Researcher: How does an antibody grip a surface where small hydrophobic side chains lie among aspartates and arginines, whose charges are costly to strip of water? The site belongs to a putative transcriptional regulator from Actinomycetes.

Target: MTIIDRMSRRGYAAGMSGVIDETHPGADELRLSAVLAALSDPARLAAVRALAAVDEVACTELQQRAGLTIGRSTFSYHQRVLREAGVLQARVRGARRMLSLRRDDLDANFPGLLDAVLDTAAEKL

Starting Fv: VH: QVQLVESGGGVVQPGRSLRLSCAASGFTVEDYIMHWVRQTPDRGLEWVAIIAGQSGMKFYADSVKGRFTISRDNYKNTLYLQMNSLRAEDTAVYFCARVSLRYNSRNGMAYWGQGTLVTVSS VL: DIQMTQSPSTLSASVGDRVTITCRASQSISSYLAWYQQKPGKAPKLLIYKASTLQTGVPSRFSGSGSGTEFTLTISGLQPDDFVTYYCLQLRAPHTFGQGTKVEIK

The two are predicted to dock like this:
Amino acid sequence: MTIIDRMSRRGYAAGMSGVIDETHPGADELRLSAVLAALSDPARLAAVRALAAVDEVACTELQQRAGLTIGRSTFSYHQRVLREAGVLQARVRGARRMLSLRRDDLDANFPGLLDAVLDTAAEKL
Amino acid sequence: QVQLVESGGGVVQPGRSLRLSCAASGFTVEDYIMHWVRQTPDRGLEWVAIIAGQSGMKFYADSVKGRFTISRDNYKNTLYLQMNSLRAEDTAVYFCARVSLRYNSRNGMAYWGQGTLVTVSS
Amino acid sequence: DIQMTQSPSTLSASVGDRVTITCRASQSISSYLAWYQQKPGKAPKLLIYKASTLQTGVPSRFSGSGSGTEFTLTISGLQPDDFVTYYCLQLRAPHTFGQGTKVEIK
Repeated sequence: MTIIDRMSRRGYAAGMSGVIDETHPGADELRLSAVLAALSDPARLAAVRALAAVDEVACTELQQRAGLTIGRSTFSYHQRVLREAGVLQARVRGARRMLSLRRDDLDANFPGLLDAVLDTAAEKL
Repeated sequence: QVQLVESGGGVVQPGRSLRLSCAASGFTVEDYIMHWVRQTPDRGLEWVAIIAGQSGMKFYADSVKGRFTISRDNYKNTLYLQMNSLRAEDTAVYFCARVSLRYNSRNGMAYWGQGTLVTVSS
Repeated sequence: DIQMTQSPSTLSASVGDRVTITCRASQSISSYLAWYQQKPGKAPKLLIYKASTLQTGVPSRFSGSGSGTEFTLTISGLQPDDFVTYYCLQLRAPHTFGQGTKVEIK
């Protein structure tokens, strides 16, 4: 399998909501251990929970809300960890960069995982 | 017991403002995704606004964007809807609602208040 | 926006009947659909979420099915309290309700 073939499987193709503008693993490349590691950080878990409230949100809006206690470079690191694990994706819609959870891919590969993460009482974890 | 009680409805003229309140008991409003939904006999149910739990992120239906603001006071455990520049088509019964589990908006709204009537007429 | 179309708008039935209400989405919503019941003068009550999952405390005579663009609510053995209005709600995108189905006694 060539490098170009791997890039094609990683979802470079435009989706219904716009053009994917950053690399992430394809749906057949998701690994449970990588997803769990990405979700294990409190800031990343909070970002995932915020994204789960909506379909898409502008990257600047999510960073602003999640960044109230962390800096911009730290937020960019966390976003990259989530994206490289396959938990979220970025799409360009007009002039804006939009973030969303890869719900269908996560649900297909790991049935029930995302729901369990999103339905757990926050203060007891 | 989870309970939601809306208040602040009334009759107002077009172009005026009104603030709705939703007093919550049995849970902490900051912990849950909360919604406003409105209903008219001829248009049925219409989602109006959402506020995400811990993050406080807010989103609006296109019909109210720029005019309505969802907010909460975590000390008073109360959800608000500030409605500015009211129009006749904003006449409806307004409900506040909470999701069944904390962070997942896609499981729907399991707990509802009984609603408060807003009438916008000249 | 995703439009939801319910059918029928009105349904006549008798106590004990099995009835089916359909919602069609203008584009795929995967399984992100809820069904609500609303009695006159009351708030909506959640019956089913994620297309087929019964909400806690809802009688088992209610069931849901479907995915993608076509969804059904089935009520097996209608009871007197079931002659009310039902709504579907899509939850994938900015939330939109169907226009409702009124179930009337024959």

Modeller: All structures and outcomes here are computed predictions, not measurements. Numbering runs sequentially along each chain, and binder residues carry VH or VL. Each trial modifies the reference, the best design so far.

Researcher: Does VH p.Asn104Tyr/p.Asn107Arg, in CDR-H3, raise, lower or preserve binding?

Modeller: It sharply lowers predicted binding. In the reference, VH Asn104 hydrogen-bonds to target Asp115 and rests against target Leu118, while VH Asn107 grazes target Asp119. The larger side chains may not fit, but the variant has no reliable pose.

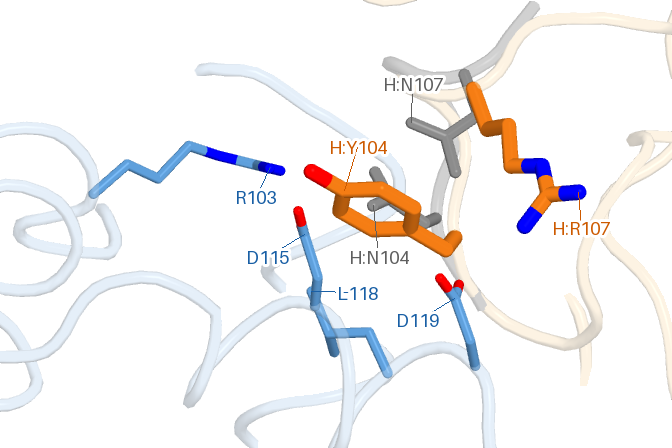
VH p.Asn104Tyr/p.Asn107Arg overlaid on the reference pose near target Asp115, Leu118 and Asp119, with old side chains gray, new ones orange and target residues blue. Here and below, any dashes link polar atoms that lie close in one sampled model; the discussion ignores those that don't recur across predictions.

Researcher: How does VH p.Arg102Lys/p.Tyr103Phe fare?

Modeller: It is predicted to fare far worse. VH Arg102 normally contacts target Ala121, and VH Tyr103 lies against target Arg49 and Leu118. Charge and aromaticity survive, yet placement becomes uncertain, suggesting that the guanidinium, the hydroxyl or both matter.

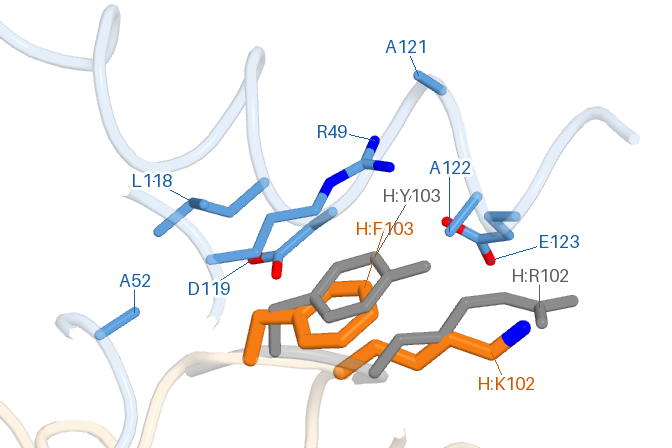
VH p.Arg102Lys/p.Tyr103Phe near target Arg49, Leu118 and Ala121.

Researcher: What does VH p.Ser55Thr/p.Gly56Gln/p.Arg106Glu do to complex formation?

Modeller: It is predicted to be disfavoured, with no dependable pose. In the reference's CDR-H2, VH Ser55 brushes target Arg65 and the VH Gly56 backbone hydrogen-bonds to it. VH Arg106 forms a salt bridge with target Asp55, which glutamate might repel.

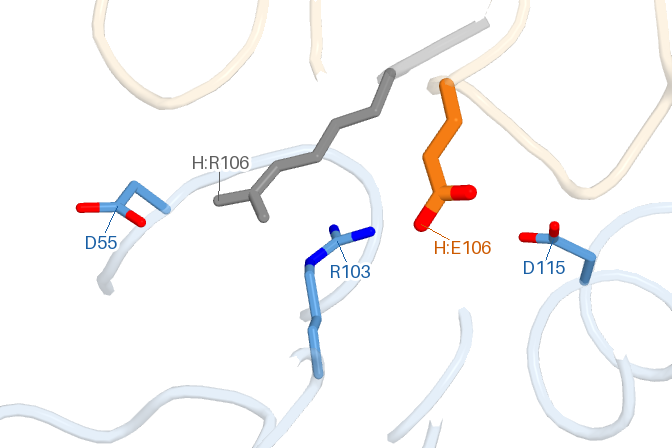
VH p.Arg106Glu overlaid on the reference pose near target Asp55, Arg103 and Asp115.

Researcher: Is binding preserved, improved or reduced following VH p.Phe59Leu/VL p.Ser30Gly?

Modeller: Roughly preserved, in the prediction, so the reference stays. VH Phe59 covers target Val54 and Val57, whereas leucine just reaches the former. VL position 30 loses a faint contact with target Asp104. A new hydrogen bond from the VL Ala93 backbone to target Asp55 may compensate.

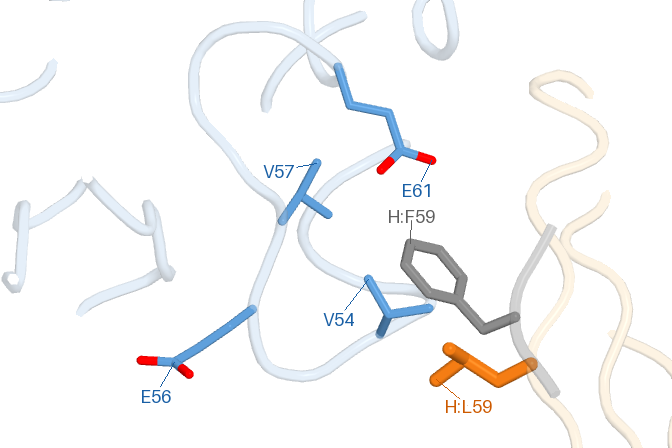
VH p.Phe59Leu near target Val54 and Val57.

Researcher: Would you expect VH p.Phe59Val/p.Arg102Ser/p.Arg106Asn to loosen the hold?

Modeller: Yes, the modelled hold loosens, and no clear pose emerges. All three side chains shrink, plausibly sacrificing packing against target Val54, Val57 and Ala121, along with the salt bridge to target Asp55.

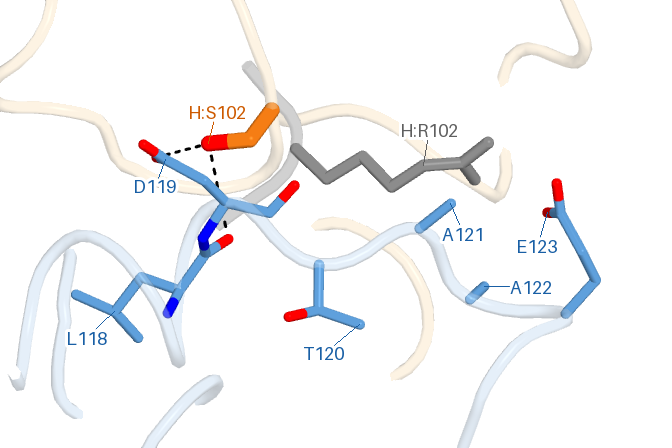
VH p.Arg102Ser near target Asp119, Thr120 and Ala121.

Researcher: Does VH p.Asn107Ala/VL p.Tyr32Phe raise, lower or preserve binding?

Modeller: It lowers predicted binding. In CDR-L1, VL Tyr32 hydrogen-bonds to target Asp107, which a phenylalanine ring cannot do, and alanine removes an amide near target Asp119. The variant's geometry is uncertain, and either loss could contribute.

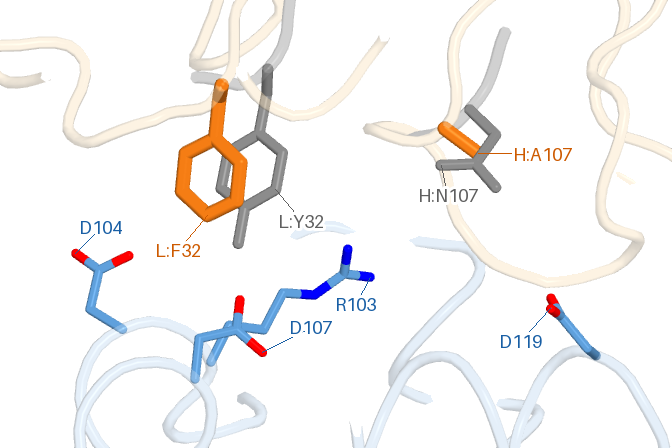
VH p.Asn107Ala/VL p.Tyr32Phe near target Asp107 and Asp119.

Researcher: How does VH p.Leu101Arg/p.Ser105Val/VL p.Tyr32Phe fare?

Modeller: It is predicted to fare better and becomes the reference. VH Arg101 keeps leucine's contact with target Asp119 and adds a salt bridge. VH Val105 gives up serine's hydrogen bonds to the target backbone but stays against target Ala53, while VL Phe32 loses the bond to target Asp107. Meanwhile, VH Arg106 leaves the like-charged target Arg103 and pairs with target Asp107 and Asp115. Better charge pairing may outweigh the lost bonds.

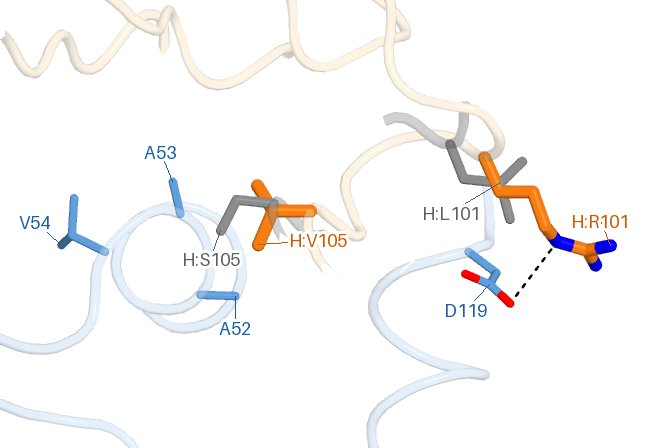
VH p.Leu101Arg/p.Ser105Val near target Ala52, Ala53 and Asp119.

Researcher: How does VH p.Arg101Glu/p.Arg106Trp/VL p.Phe32Thr affect complex formation?

Modeller: It is predicted to be strongly disfavoured, leaving no credible pose. VL Phe32 has only glancing contacts, but the two VH arginines pair with target Asp107, Asp115 and Asp119. Removing both and adding a carboxylate probably suits this acidic patch poorly.

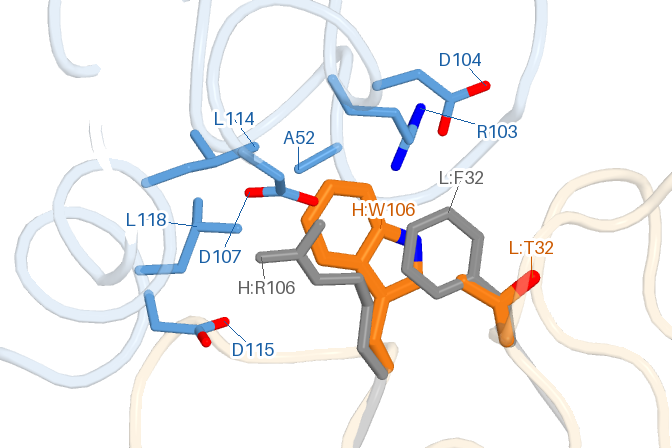
VH p.Arg106Trp/VL p.Phe32Thr overlaid on the reference pose near target Asp104, Asp107 and Asp115.

Researcher: Is binding preserved, improved or reduced following VH p.Gln54Ile/VL p.Phe32Tyr?

Modeller: Predicted binding is greatly reduced. VH Gln54 meets target Ala122 and hydrogen-bonds to the backbone of target Glu123, a bond isoleucine's side chain cannot make. Without a trustworthy pose, the restored VL hydroxyl's role is unclear.

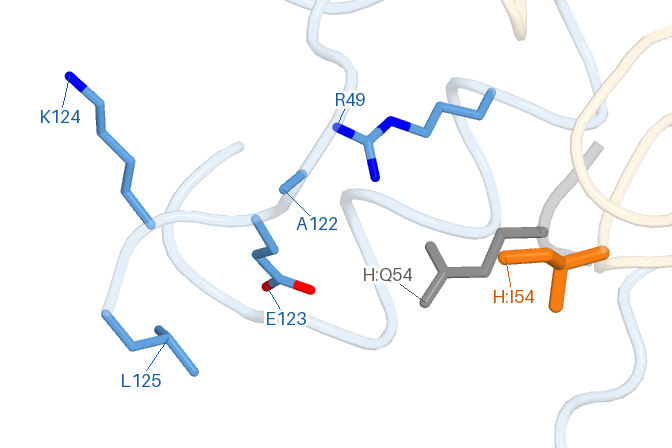
VH p.Gln54Ile near target Ala122 and Glu123.

Researcher: Would VH p.Asn104Pro/VL p.Arg92Val loosen the hold?

Modeller: Yes, the computed hold loosens greatly, and placement is unresolved. VH Asn104 hydrogen-bonds to target Asp115 and Asp119, while VL Arg92, in CDR-L3, pairs with target Asp104. Both polar groups disappear, and proline may also distort the loop.

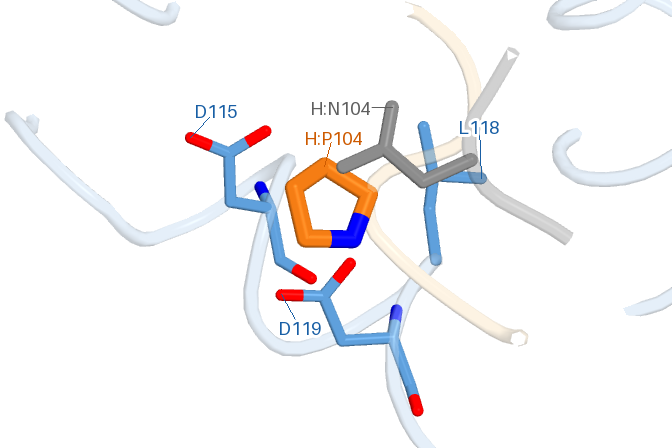
VH p.Asn104Pro overlaid on the reference pose near target Asp115, Leu118 and Asp119.

Researcher: Does VH p.Gly56Arg/p.Arg106Leu raise, lower or preserve binding?

Modeller: It raises predicted binding, and both replacements carry forward. Where glycine only skims target Arg65, VH Arg56 bonds to it through its backbone and lies along target Arg65, Ala66 and Gly67. VH Leu106 trades salt bridges for packing against target Arg103, without charge repulsion. The pose shifts: VH Arg101 gains a bridge to target Asp115, while VH Tyr103 loses its backbone bond to target Leu118. The benefit may reflect this whole rearrangement.

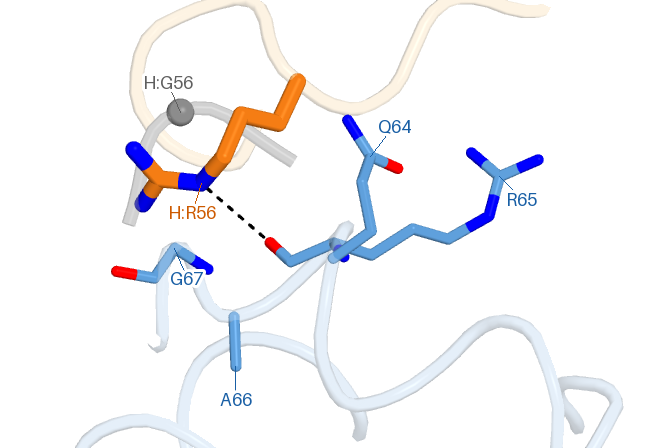
VH p.Gly56Arg near target Arg65, Ala66 and Gly67.

Researcher: How does VH p.Met57Arg/p.Arg102Pro/p.Leu106Arg fare?

Modeller: Far worse in the prediction, with no settled pose. VH Met57 nestles against target Ala50, Val54 and Arg65, where a positive charge may be unwelcome. Proline removes the side chain linking VH Arg102 to target Asp119, and VH Leu106, beside target Arg103, also gives way to a cation.

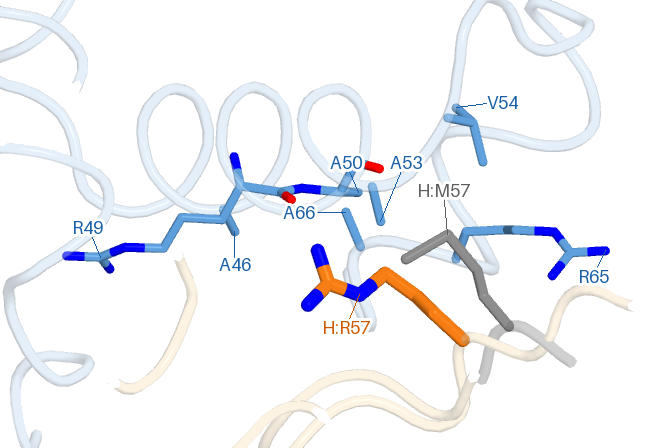
VH p.Met57Arg near target Ala50, Val54 and Arg65.

Researcher: What does VH p.Met57Phe/p.Leu106Arg do to complex formation?

Modeller: It is predicted to be strongly disfavoured. VH Phe57 contacts target Ala53 instead of Ala50, and VH Arg106 regains its bridges to target Asp107 and Asp115. But the pose shifts, breaking the bridge from VH Arg101 to target Asp115 and the backbone bond from VH Arg102 to target Asp119. A rigid ring may fit less well than flexible methionine, though these contacts do not explain so large a drop.

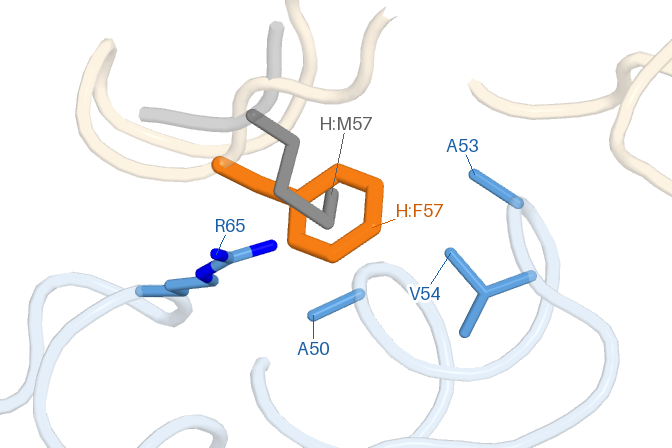
VH p.Met57Phe near target Ala50, Ala53, Val54 and Arg65.

Researcher: Is binding preserved, improved or reduced following VH p.Arg56Gly/p.Leu106Arg/VL p.Phe32Tyr?

Modeller: Expected binding is much reduced, and the pose is doubtful. Glycine removes the side chain lying along target Arg65 to Gly67. VH Leu106 and VL Phe32 both touch target Arg103, so replacing them together may disturb that patch too.

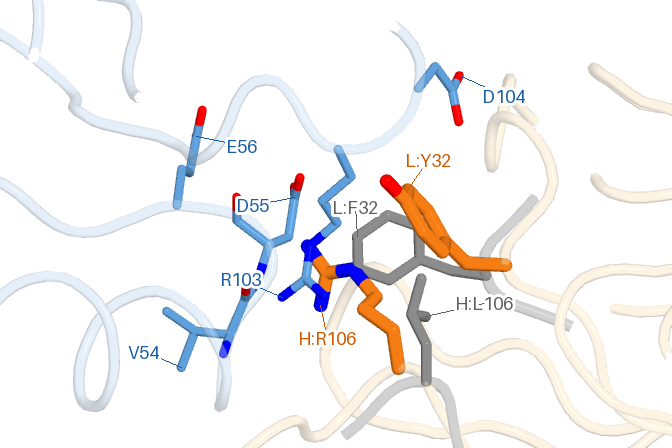
VH p.Leu106Arg/VL p.Phe32Tyr overlaid on the reference pose near target Asp55 and Arg103.

Researcher: Would VH p.Lys58Glu/VL p.Phe32Tyr loosen the hold?

Modeller: No, the predicted hold tightens, making this the reference. VH Glu58, like lysine, hardly reaches target Arg65, though its negative charge may suit that neighbour better. VL Tyr32 keeps the ring's contact with target Arg103 but not Asp55. VH Ser55 and Met57 gain packing against target Ala66 and Val57 respectively, while VH Arg56 trades some packing for a bond between its backbone and that of target Arg65. Neither replacement can take sole credit.

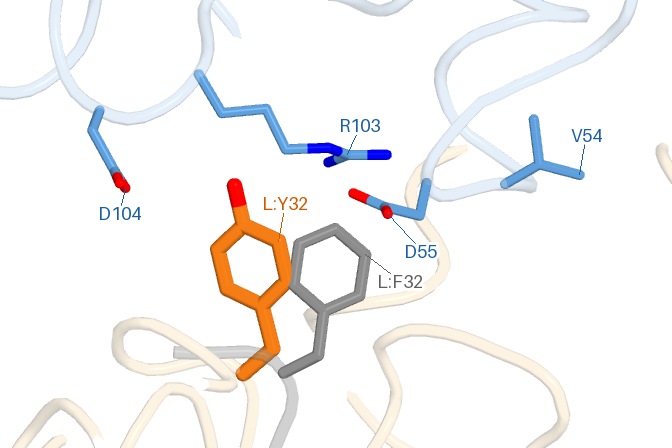
VL p.Phe32Tyr near target Asp55 and Arg103.

Researcher: Which design is best overall?

Modeller: The one carrying VH p.Gly56Arg/p.Lys58Glu/p.Leu101Arg/p.Ser105Val/p.Arg106Leu, with VL back at its starting sequence. It is predicted to be far better than the start, with moderate confidence in its interface.

Final Fv: VH: QVQLVESGGGVVQPGRSLRLSCAASGFTVEDYIMHWVRQTPDRGLEWVAIIAGQSRMEFYADSVKGRFTISRDNYKNTLYLQMNSLRAEDTAVYFCARVSRRYNVLNGMAYWGQGTLVTVSS VL: DIQMTQSPSTLSASVGDRVTITCRASQSISSYLAWYQQKPGKAPKLLIYKASTLQTGVPSRFSGSGSGTEFTLTISGLQPDDFVTYYCLQLRAPHTFGQGTKVEIK

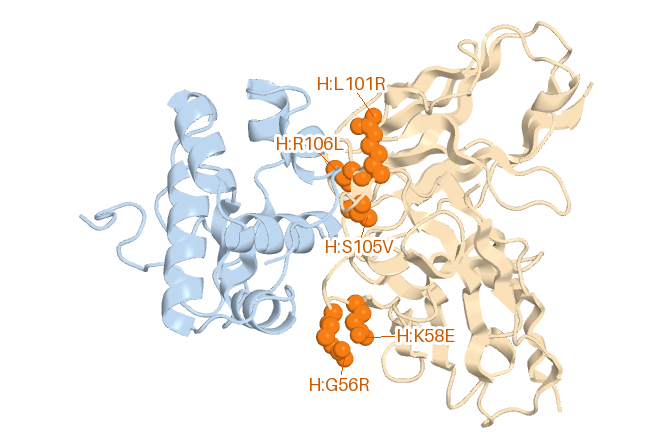
The whole final complex, with the target pale blue, the binder pale orange and side chains that differ from the start as orange spheres.

Researcher: What does this target want from a binder?

Modeller: The predictions favour cations and hydrogen-bond donors facing its aspartates: VH Arg101 and Arg102 at target Asp119, VH Asn104, VH Asn107 and VL Lys50 at target Asp115, and VL Arg92 at target Asp55. They favour hydrophobic packing from VH Met57, Phe59 and Val105 across the target's alanines and valines, with VH Tyr103 against target Arg49 and Leu118. Uncharged VH Leu106 and aromatic VL Tyr32 suit target Arg103, while VH Arg56 offers backbone bonds to target Arg65.

Because the replacements come in groups, individual preferences remain inferences, and tyrosine at VL position 32 appears in both gains and losses. The predictions argue against combinations that strip the aspartates of partners, put proline into CDR-H3, or exchange VH Met57 for a charged or aromatic side chain.